# Side-chain substitutions in a nanobody against a DUF5615 domain-containing protein

Target, a DUF5615 domain-containing protein: MRFLIDAQLPPALARLLEAHGHIAEHVADIGLRHAEDSPIWAYAIAHQAIIVTKDEDFPQRLRQAKSGPIMIWLRIGNTSRRALLQWFEPLLPQIEILIDQGDRLIEIR

Starting nanobody, numbered sequentially along the chain: QLQLVESGGGLVQAGGSMRLSCAASRNIGKDIEGWHRQAPGKQRELVAKILDLLTMYADSVKGRFTISRDNTKNTVYLQMNSLKVEDTAVYYCAAKDLRGGRTYWGQGTQVTVSS

The two are predicted to dock like this:
Amino acid sequence: MRFLIDAQLPPALARLLEAHGHIAEHVADIGLRHAEDSPIWAYAIAHQAIIVTKDEDFPQRLRQAKSGPIMIWLRIGNTSRRALLQWFEPLLPQIEILIDQGDRLIEIR
Amino acid sequence: QLQLVESGGGLVQAGGSMRLSCAASRNIGKDIEGWHRQAPGKQRELVAKILDLLTMYADSVKGRFTISRDNTKNTVYLQMNSLKVEDTAVYYCAAKDLRGGRTYWGQGTQVTVSS
């Protein structure tokens, strides 16, 4: 799968996903670190990338547009980079199952 | 051979809260579990799904409903807050067995929200 990691999440999350055999980019890797949501959204559509985000802006946009990129919304509070990676890594198999079944917005608490 | 039994439905005033329970007859492990509802004259619609820590909600219930699971009791819950008349429906528990791909359904429980 291909992932696009939003600016509020660490670039190390993209490396974790790559270590598990996925294609992953952080918005900083593609020159969109300071971009508004529309260019990030357009990039995700063009590359069939799954957006990984912590805030509600992208999920809210998806609901209004009725179509868009697949999204993973991390509804976790402030954590260290290391704790985030340790928390996220074991969830990857379940994320893959739900995406394969056509779910377009996955919330994780 | 999986049986799902819903409970907790009934009559409630708008703005009120209600908790639905779905007890499974056996441990279903990592199966996908969820709630659907069907209002009179409407198609059955997904309300919420849970798989491990991952949840999905219909837009119409987001922020008001919470799905959760107690693995020690093989039970999935739907906490419904800020109920609206539009939430009136028969609510069905569902579980999808990933080994065989079969979906199991409960018999449903009526939820009626009065104004």

All structures and binding outcomes here are computed predictions, not measurements.

## Trial 1: Leu51Trp + Leu53Val + Leu54Ile

In the binder's CDR2, Leu51 rests on target Gln94, Ile97 and Leu98, and Leu53 on target Leu91. Leu54 lies between the target's helical residues Leu91, Gln94, Ile95 and Leu98 and its strand residues Ile106 and Ile108.

These substitutions tend to worsen predicted binding, so the start remains the working design. The variant has no reliable pose. Since all the replacements are hydrophobic, shape is the likely difficulty.

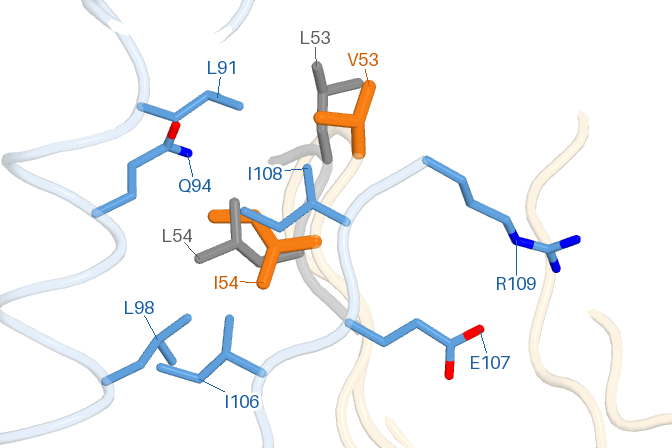
Leu54Ile and Leu53Val, with old side chains gray and new ones orange, beside target Leu91, Gln94, Leu98, Ile106 and Ile108 in blue. Only one of the repeated predictions is pictured each time, with dashes for its possible hydrogen bonds; the discussion ignores those that don't recur across predictions.

## Trial 2: Leu53Phe + Thr55Lys

Binder Leu53 touches target Leu91, while Thr55 hydrogen-bonds, backbone to backbone, with Glu107 in the target strand.

The pair is predicted to underperform the working design and is dropped. Its contacts are uncertain. Phenylalanine may be too bulky, or losing threonine, which favors an extended backbone, may loosen the strand pairing.

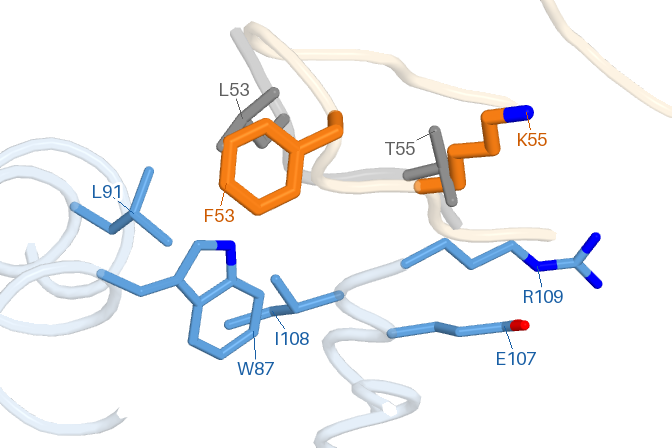
Leu53Phe and Thr55Lys near target Trp87, Leu91 and Glu107.

## Trial 3: Ile32Leu + Leu53Ile

Ile32, in the binder's CDR1, lies against target Leu98, and binder Leu53 against target Leu91.

The binder bearing both substitutions outperforms the working design in prediction and replaces it. Ile53 reaches target Trp87 and Ile108 as well as Leu91, while Leu32 only grazes target Leu98 and Gln101. Binder framework residue Lys62 also gains contact with target Arg63. The broader hydrophobic packing at 53 is a plausible cause, although neither substitution is tested alone.

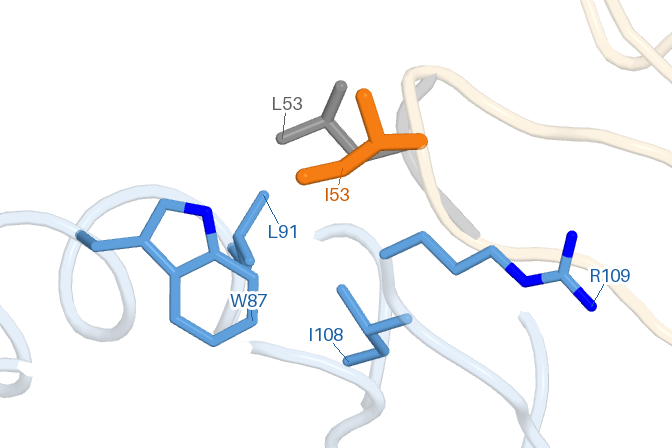
Leu53Ile among target Trp87, Leu91, Ile108 and Arg109.

## Trial 4: Leu51Tyr

In the working design, binder Leu51 sits on the target helix at Gln94 and Leu98.

The predicted effect of Leu51Tyr is to weaken binding greatly, and leucine stays. No dependable pose emerges, but a long, rigid ring with a polar tip probably fits poorly where leucine lies close against the helix.

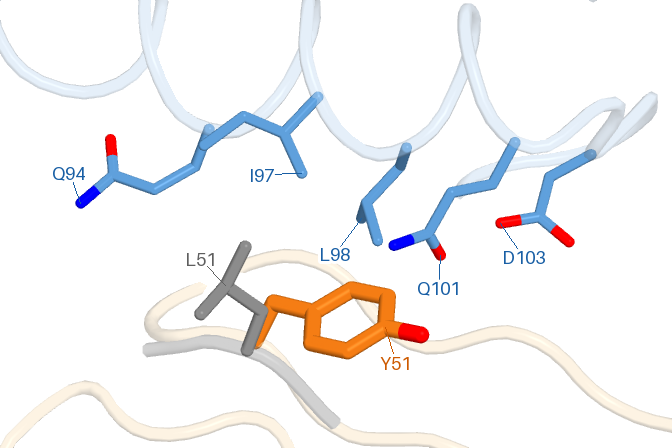
Leu51Tyr, overlaid on the earlier pose, near target Gln94, Ile97 and Leu98.

## Trial 5: Asp52Asn + Leu54Lys + Leu98Phe

Binder Asp52 brushes target Leu91 and Gln94, and Leu54 fills the space between helix and strand. The binder's own Leu98, in CDR3, touches target Ile97.

When these substitutions enter the working design, predicted binding falls sharply, and they are discarded. The model cannot place the variant with confidence. A lysine charge among hydrophobic side chains is the likeliest cost, though the other changes may contribute.

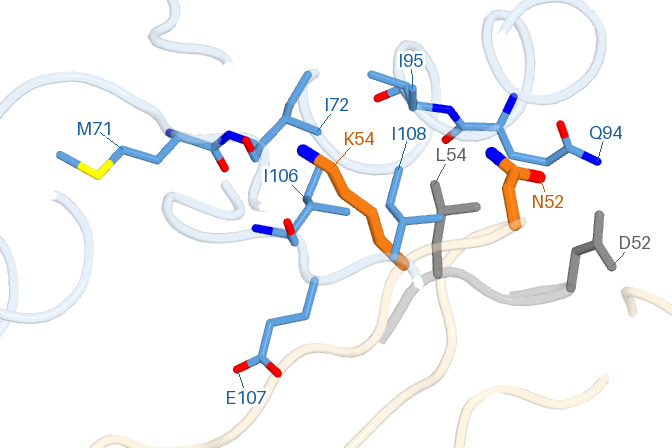
Leu54Lys and Asp52Asn, overlaid on the earlier pose, near target Gln94, Ile95, Ile106 and Ile108.

## Trial 6: Leu54Glu

Here binder Leu54 changes alone, amid neighbors that include target Leu91, Ile95, Leu98, Ile106 and Ile108.

Glutamate makes modelled binding far worse and is not kept. Although no firm pose results, the chemistry suggests a reason: a carboxylate entering this site must shed its water, and aliphatic neighbors offer no hydrogen bonds in return.

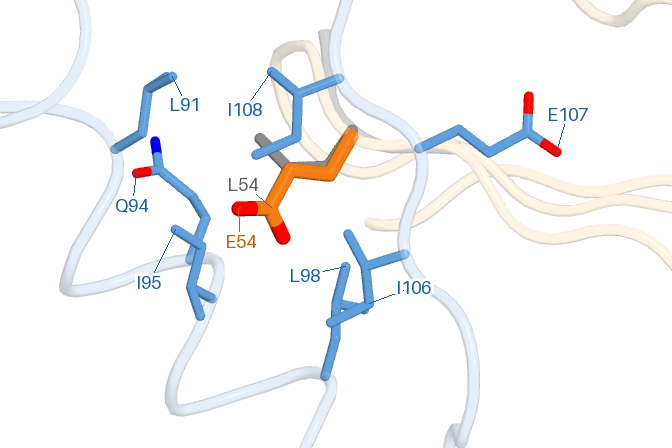
Leu54Glu, overlaid on the earlier pose, among target Leu91, Ile95, Leu98 and Ile106.

## Trial 7: Met56Glu

Met56, in the binder's CDR2, lies across target Leu98, Ile106 and the loop residue Asp103.

In predicted binding, this variant stands far below the working design, which is retained. Its placement is unresolved. Glutamate would bring a negative charge toward target Asp103 and give up nonpolar packing, either of which could explain the loss.

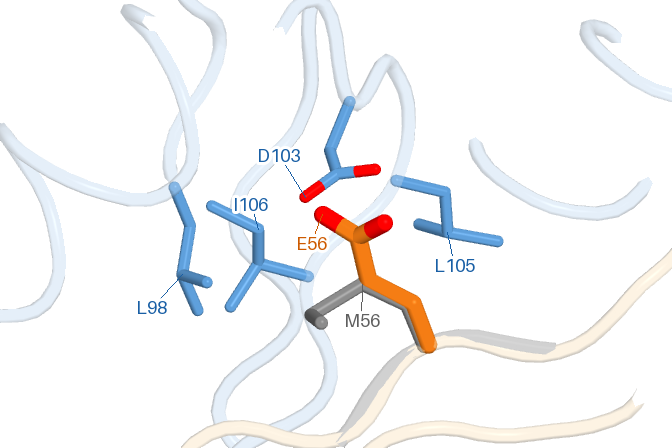
Met56Glu, overlaid on the earlier pose, near target Leu98, Asp103 and Ile106.

## Trial 8: Ile53Asp + Thr55Asn

Binder Ile53 covers target Trp87, Leu91 and Ile108. Binder Thr55 hydrogen-bonds to the backbone of target Glu107 through both its own backbone and its side chain.

The binder carrying this pair is predicted to perform far worse and is set aside. With no trustworthy pose, the cause is conjecture: aspartate puts charge on a hydrophobic patch, and asparagine may not reproduce the bond made by threonine's hydroxyl.

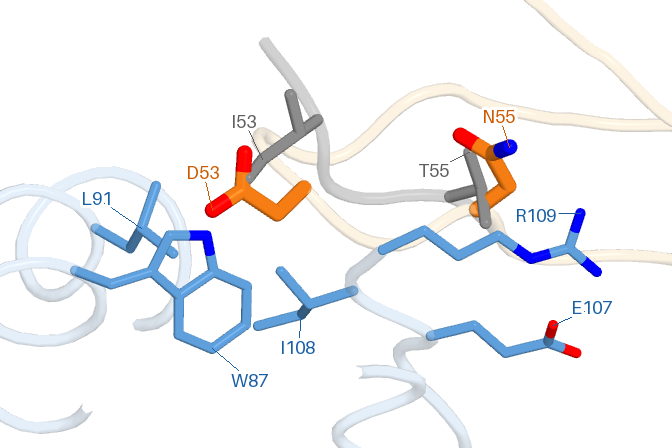
Ile53Asp and Thr55Asn, overlaid on the earlier pose, near target Trp87, Leu91, Glu107 and Ile108.

## Trial 9: Lys49Arg + Leu51Ile + Leu98Lys

Binder Lys49 forms a salt bridge with target Asp103 and a hydrogen bond with Gln101. Binder Leu51 meets target Gln94 and Leu98, and binder Leu98 meets target Ile97.

What this set does to computed binding is weaken it severely, so none of it is carried forward. The new contacts cannot be assigned. Arginine and isoleucine preserve chemical class but alter geometry, while lysine puts charge at a nonpolar contact; any of them could be responsible.

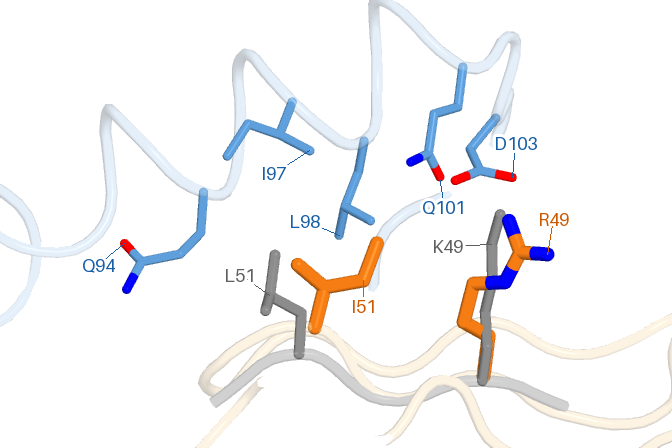
Leu51Ile and Lys49Arg, overlaid on the earlier pose, near target Gln94, Leu98, Gln101 and Asp103.

## Trial 10: Leu32Asn + Leu54Phe

Binder Leu32 makes only glancing contact with target Leu98 and Gln101, whereas Leu54 is closely surrounded by the target's helix and strand.

When both changes are introduced, expected binding is much weaker, and the working design stands. The pose is uncertain. Phenylalanine may overfill the site at 54, though the polar residue at 32 could also matter.

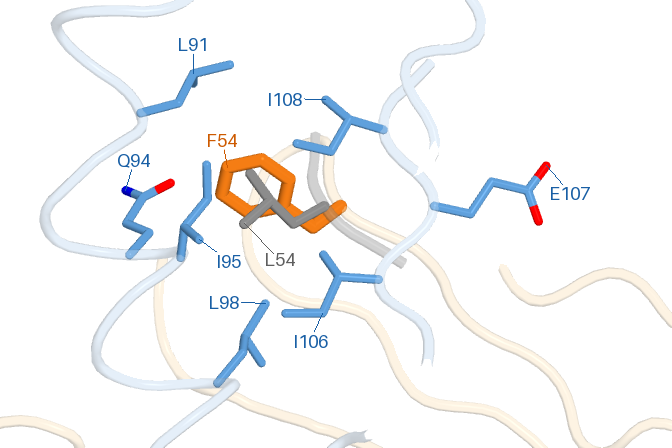
Leu54Phe among target Leu91, Ile95, Leu98, Ile106 and Ile108.

## Trial 11: Leu32Asp + Met56Leu + Leu98Val

This trial touches every CDR. Binder Leu32 skims target Leu98 and Gln101, Met56 contacts target Leu98, Asp103 and Ile106, and binder Leu98 leans on target Ile97.

The combination worsens predicted binding greatly and is dropped. No reliable structure distinguishes the possible causes: a new charge at 32, a differently shaped side chain at 56, or a shorter reach at 98.

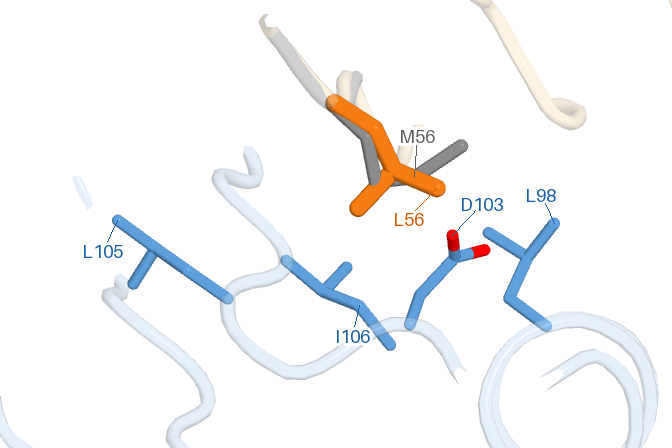
Met56Leu, overlaid on the earlier pose, near target Leu98, Asp103 and Ile106.

## Trial 12: Met56Thr

Binder Met56 touches target Leu98, Asp103 and Ile106, but its side chain has no hydrogen bond to donate to the aspartate.

Met56Thr is predicted to far outperform the working design and is adopted. Thr56 gives up target Leu98, keeps contact with Asp103 and Ile106, and hydrogen-bonds to Asp103. Nearby, binder Leu51 regains target Ile97, and Asp52 regains a hydrogen bond to target Gln94. A compact, β-branched residue, one that forks next to the backbone, may let CDR2 settle more closely, with the hydroxyl suiting its acidic neighbor.

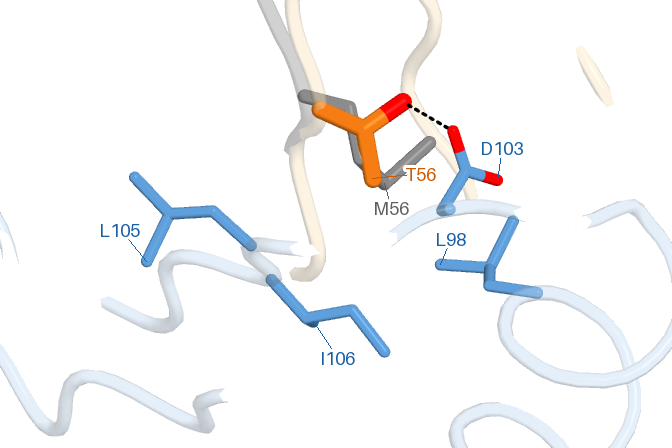
Met56Thr beside target Leu98, Asp103, Leu105 and Ile106.

## Trial 13: Leu51Gly + Asp52Thr + Thr56His

Binder Leu51 now covers target Gln94, Ile97 and Leu98, while Asp52 and Thr56 hydrogen-bond to target Gln94 and Asp103, respectively.

The binder with these substitutions falls far short of the working design in prediction and is discarded. It has no well-defined pose. Glycine removes the side chain that meets the helix, histidine may crowd position 56, and threonine at 52 may miss target Gln94.

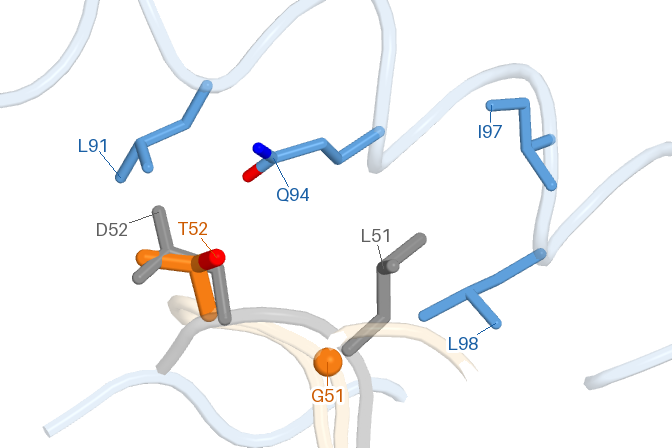
Asp52Thr and Leu51Gly, overlaid on the earlier pose, near target Gln94, Ile97 and Leu98.

## Trial 14: Lys96Glu

Lys96, in the binder's CDR3, has no consistent contact with the target.

Reversing its charge leaves predicted binding about as it is, and the working design keeps lysine. Glu96 just reaches target Gln101, a contact probably too marginal to matter.

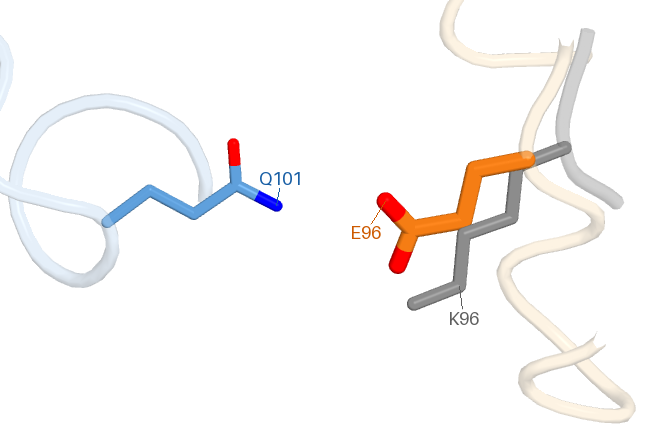
Lys96Glu near target Gln101.

## Trial 15: Asp52Gly + Ile53Met + Thr56Ile

Binder Asp52 and Thr56 bond to target Gln94 and Asp103, respectively, and Ile53 nestles against target Trp87, Leu91 and Ile108.

When all three are replaced, modelled binding weakens, and the set is not kept. Gly52 scarcely meets target Gln94, and Met53 retains only Leu91. Ile56 touches target Leu98, Asp103 and Ile106 without a hydrogen bond. Reduced packing at 53 and the lost polar bonds may share the cost.

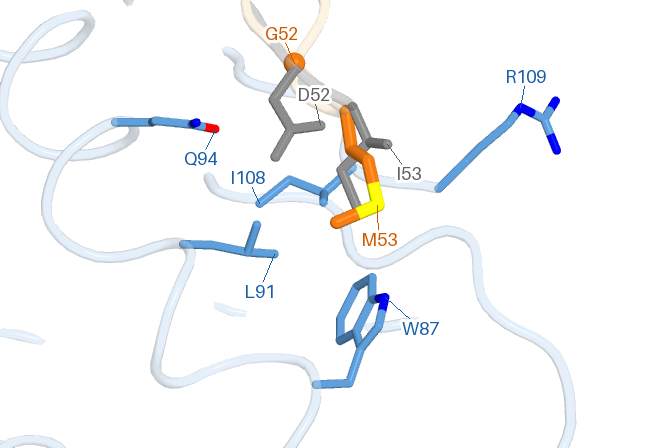
Ile53Met and Asp52Gly near target Trp87, Leu91, Gln94 and Ile108.

## Trial 16: Leu32Ile + Glu33Val + Lys96Glu

Binder Leu32 lightly touches target Leu98 and Gln101. Neither its CDR1 neighbor Glu33 nor Lys96 in CDR3 holds a lasting target contact.

Together the substitutions improve predicted binding and pass into the working design. Glu96 now hydrogen-bonds to target Gln101, the restored Ile32 grazes target Ile97, Leu98 and Gln101, and Val33 makes no stable contact. Binder Leu54 loses touch with target Leu91. Because Lys96Glu alone is neutral, the gain appears to need one or both CDR1 changes, which perhaps help position Glu96.

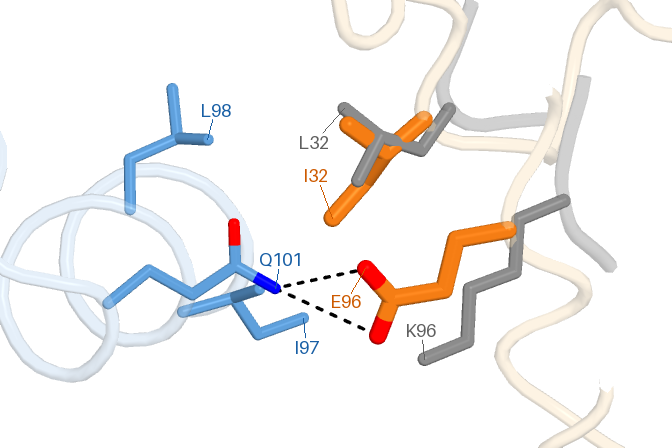
Leu32Ile and Lys96Glu near target Ile97, Leu98 and Gln101.

## Trial 17: Asp52Glu + Thr56Ile + Tyr57Asp

In CDR2, Asp52 bonds to target Gln94, Thr56 bonds to target Asp103, and Tyr57 rests against target Glu107.

This set roughly matches the working design in predicted binding and is not adopted. Glu52 preserves the bond to target Gln94, Ile56 trades its hydrogen bond for contact with target Leu98, and Asp57 brings a like charge near target Glu107. The tolerance of isoleucine suggests that β-branched shape at 56 may matter more than the hydroxyl, although opposing effects could be cancelling.

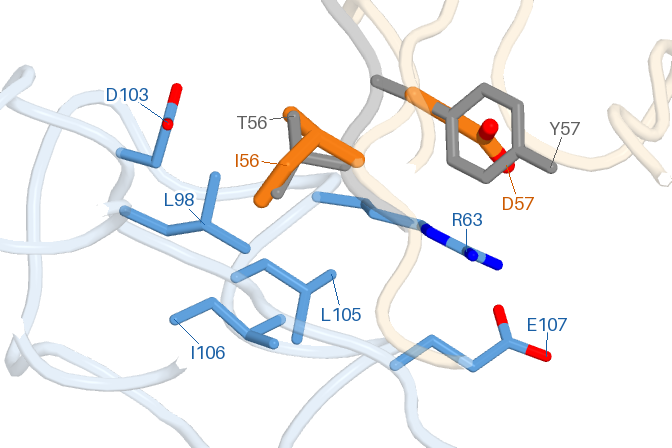
Thr56Ile and Tyr57Asp near target Leu98, Asp103, Ile106 and Glu107.

## Trial 18: Asp52Ile + Leu54Phe

Binder Asp52 hydrogen-bonds to target Gln94, and Leu54 sits among target Gln94, Ile95, Leu98, Ile106 and Ile108.

The binder bearing this pair is predicted to bind far less well, and the working design is unchanged. No credible pose is found. The isoleucine side chain cannot form the hydrogen bond, and phenylalanine may again crowd position 54, though it is never tested alone.

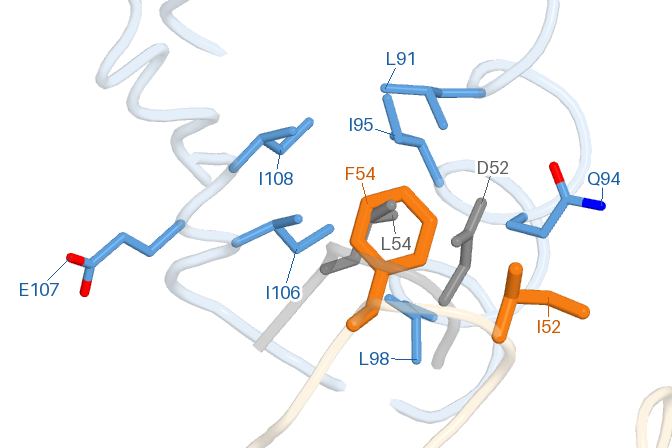
Leu54Phe and Asp52Ile among target Gln94, Ile95, Leu98, Ile106 and Ile108.

## What the target asks of a binder

The best design is that of trial 16. It differs from the start by Glu33Val + Leu53Ile + Met56Thr + Lys96Glu and ranks far above it in predicted binding, with a confidently modelled interface.

Final sequence: QLQLVESGGGLVQAGGSMRLSCAASRNIGKDIVGWHRQAPGKQRELVAKILDILTTYADSVKGRFTISRDNTKNTVYLQMNSLKVEDTAVYYCAAEDLRGGRTYWGQGTQVTVSS

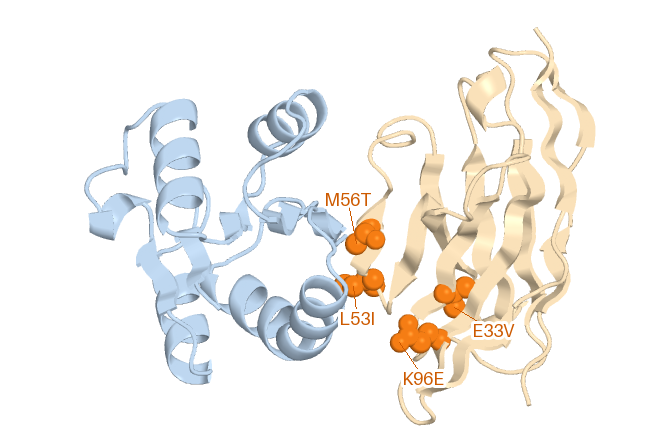
The whole final complex, with the target pale blue, the binder pale orange and side chains that differ from the start as orange spheres.

The predictions favor an interface carried by CDR2, with aliphatic side chains at its center. Binder Leu54 fits between the target's helix and strand, Leu51 lies on the helix, and Ile53 covers target Trp87, Leu91 and Ile108.

Around this center they favor matched polar groups: binder Thr55 paired with the backbone of target Glu107, Lys49 with target Asp103 and Gln101, and aspartate or possibly glutamate at 52 with target Gln94. Position 56 does best with a compact β-branched residue, most clearly threonine. In CDR3, Leu98 rests on target Ile97, and Glu96 accompanies a gain only alongside Ile32 and Val33.

The predictions disfavor glutamate at binder positions 54 and 56 and tyrosine at 51. Less certainly, because the evidence comes from combined substitutions, they also disfavor aromatic rings at 53 or 54, other charges in the hydrophobic center, and replacing Thr55.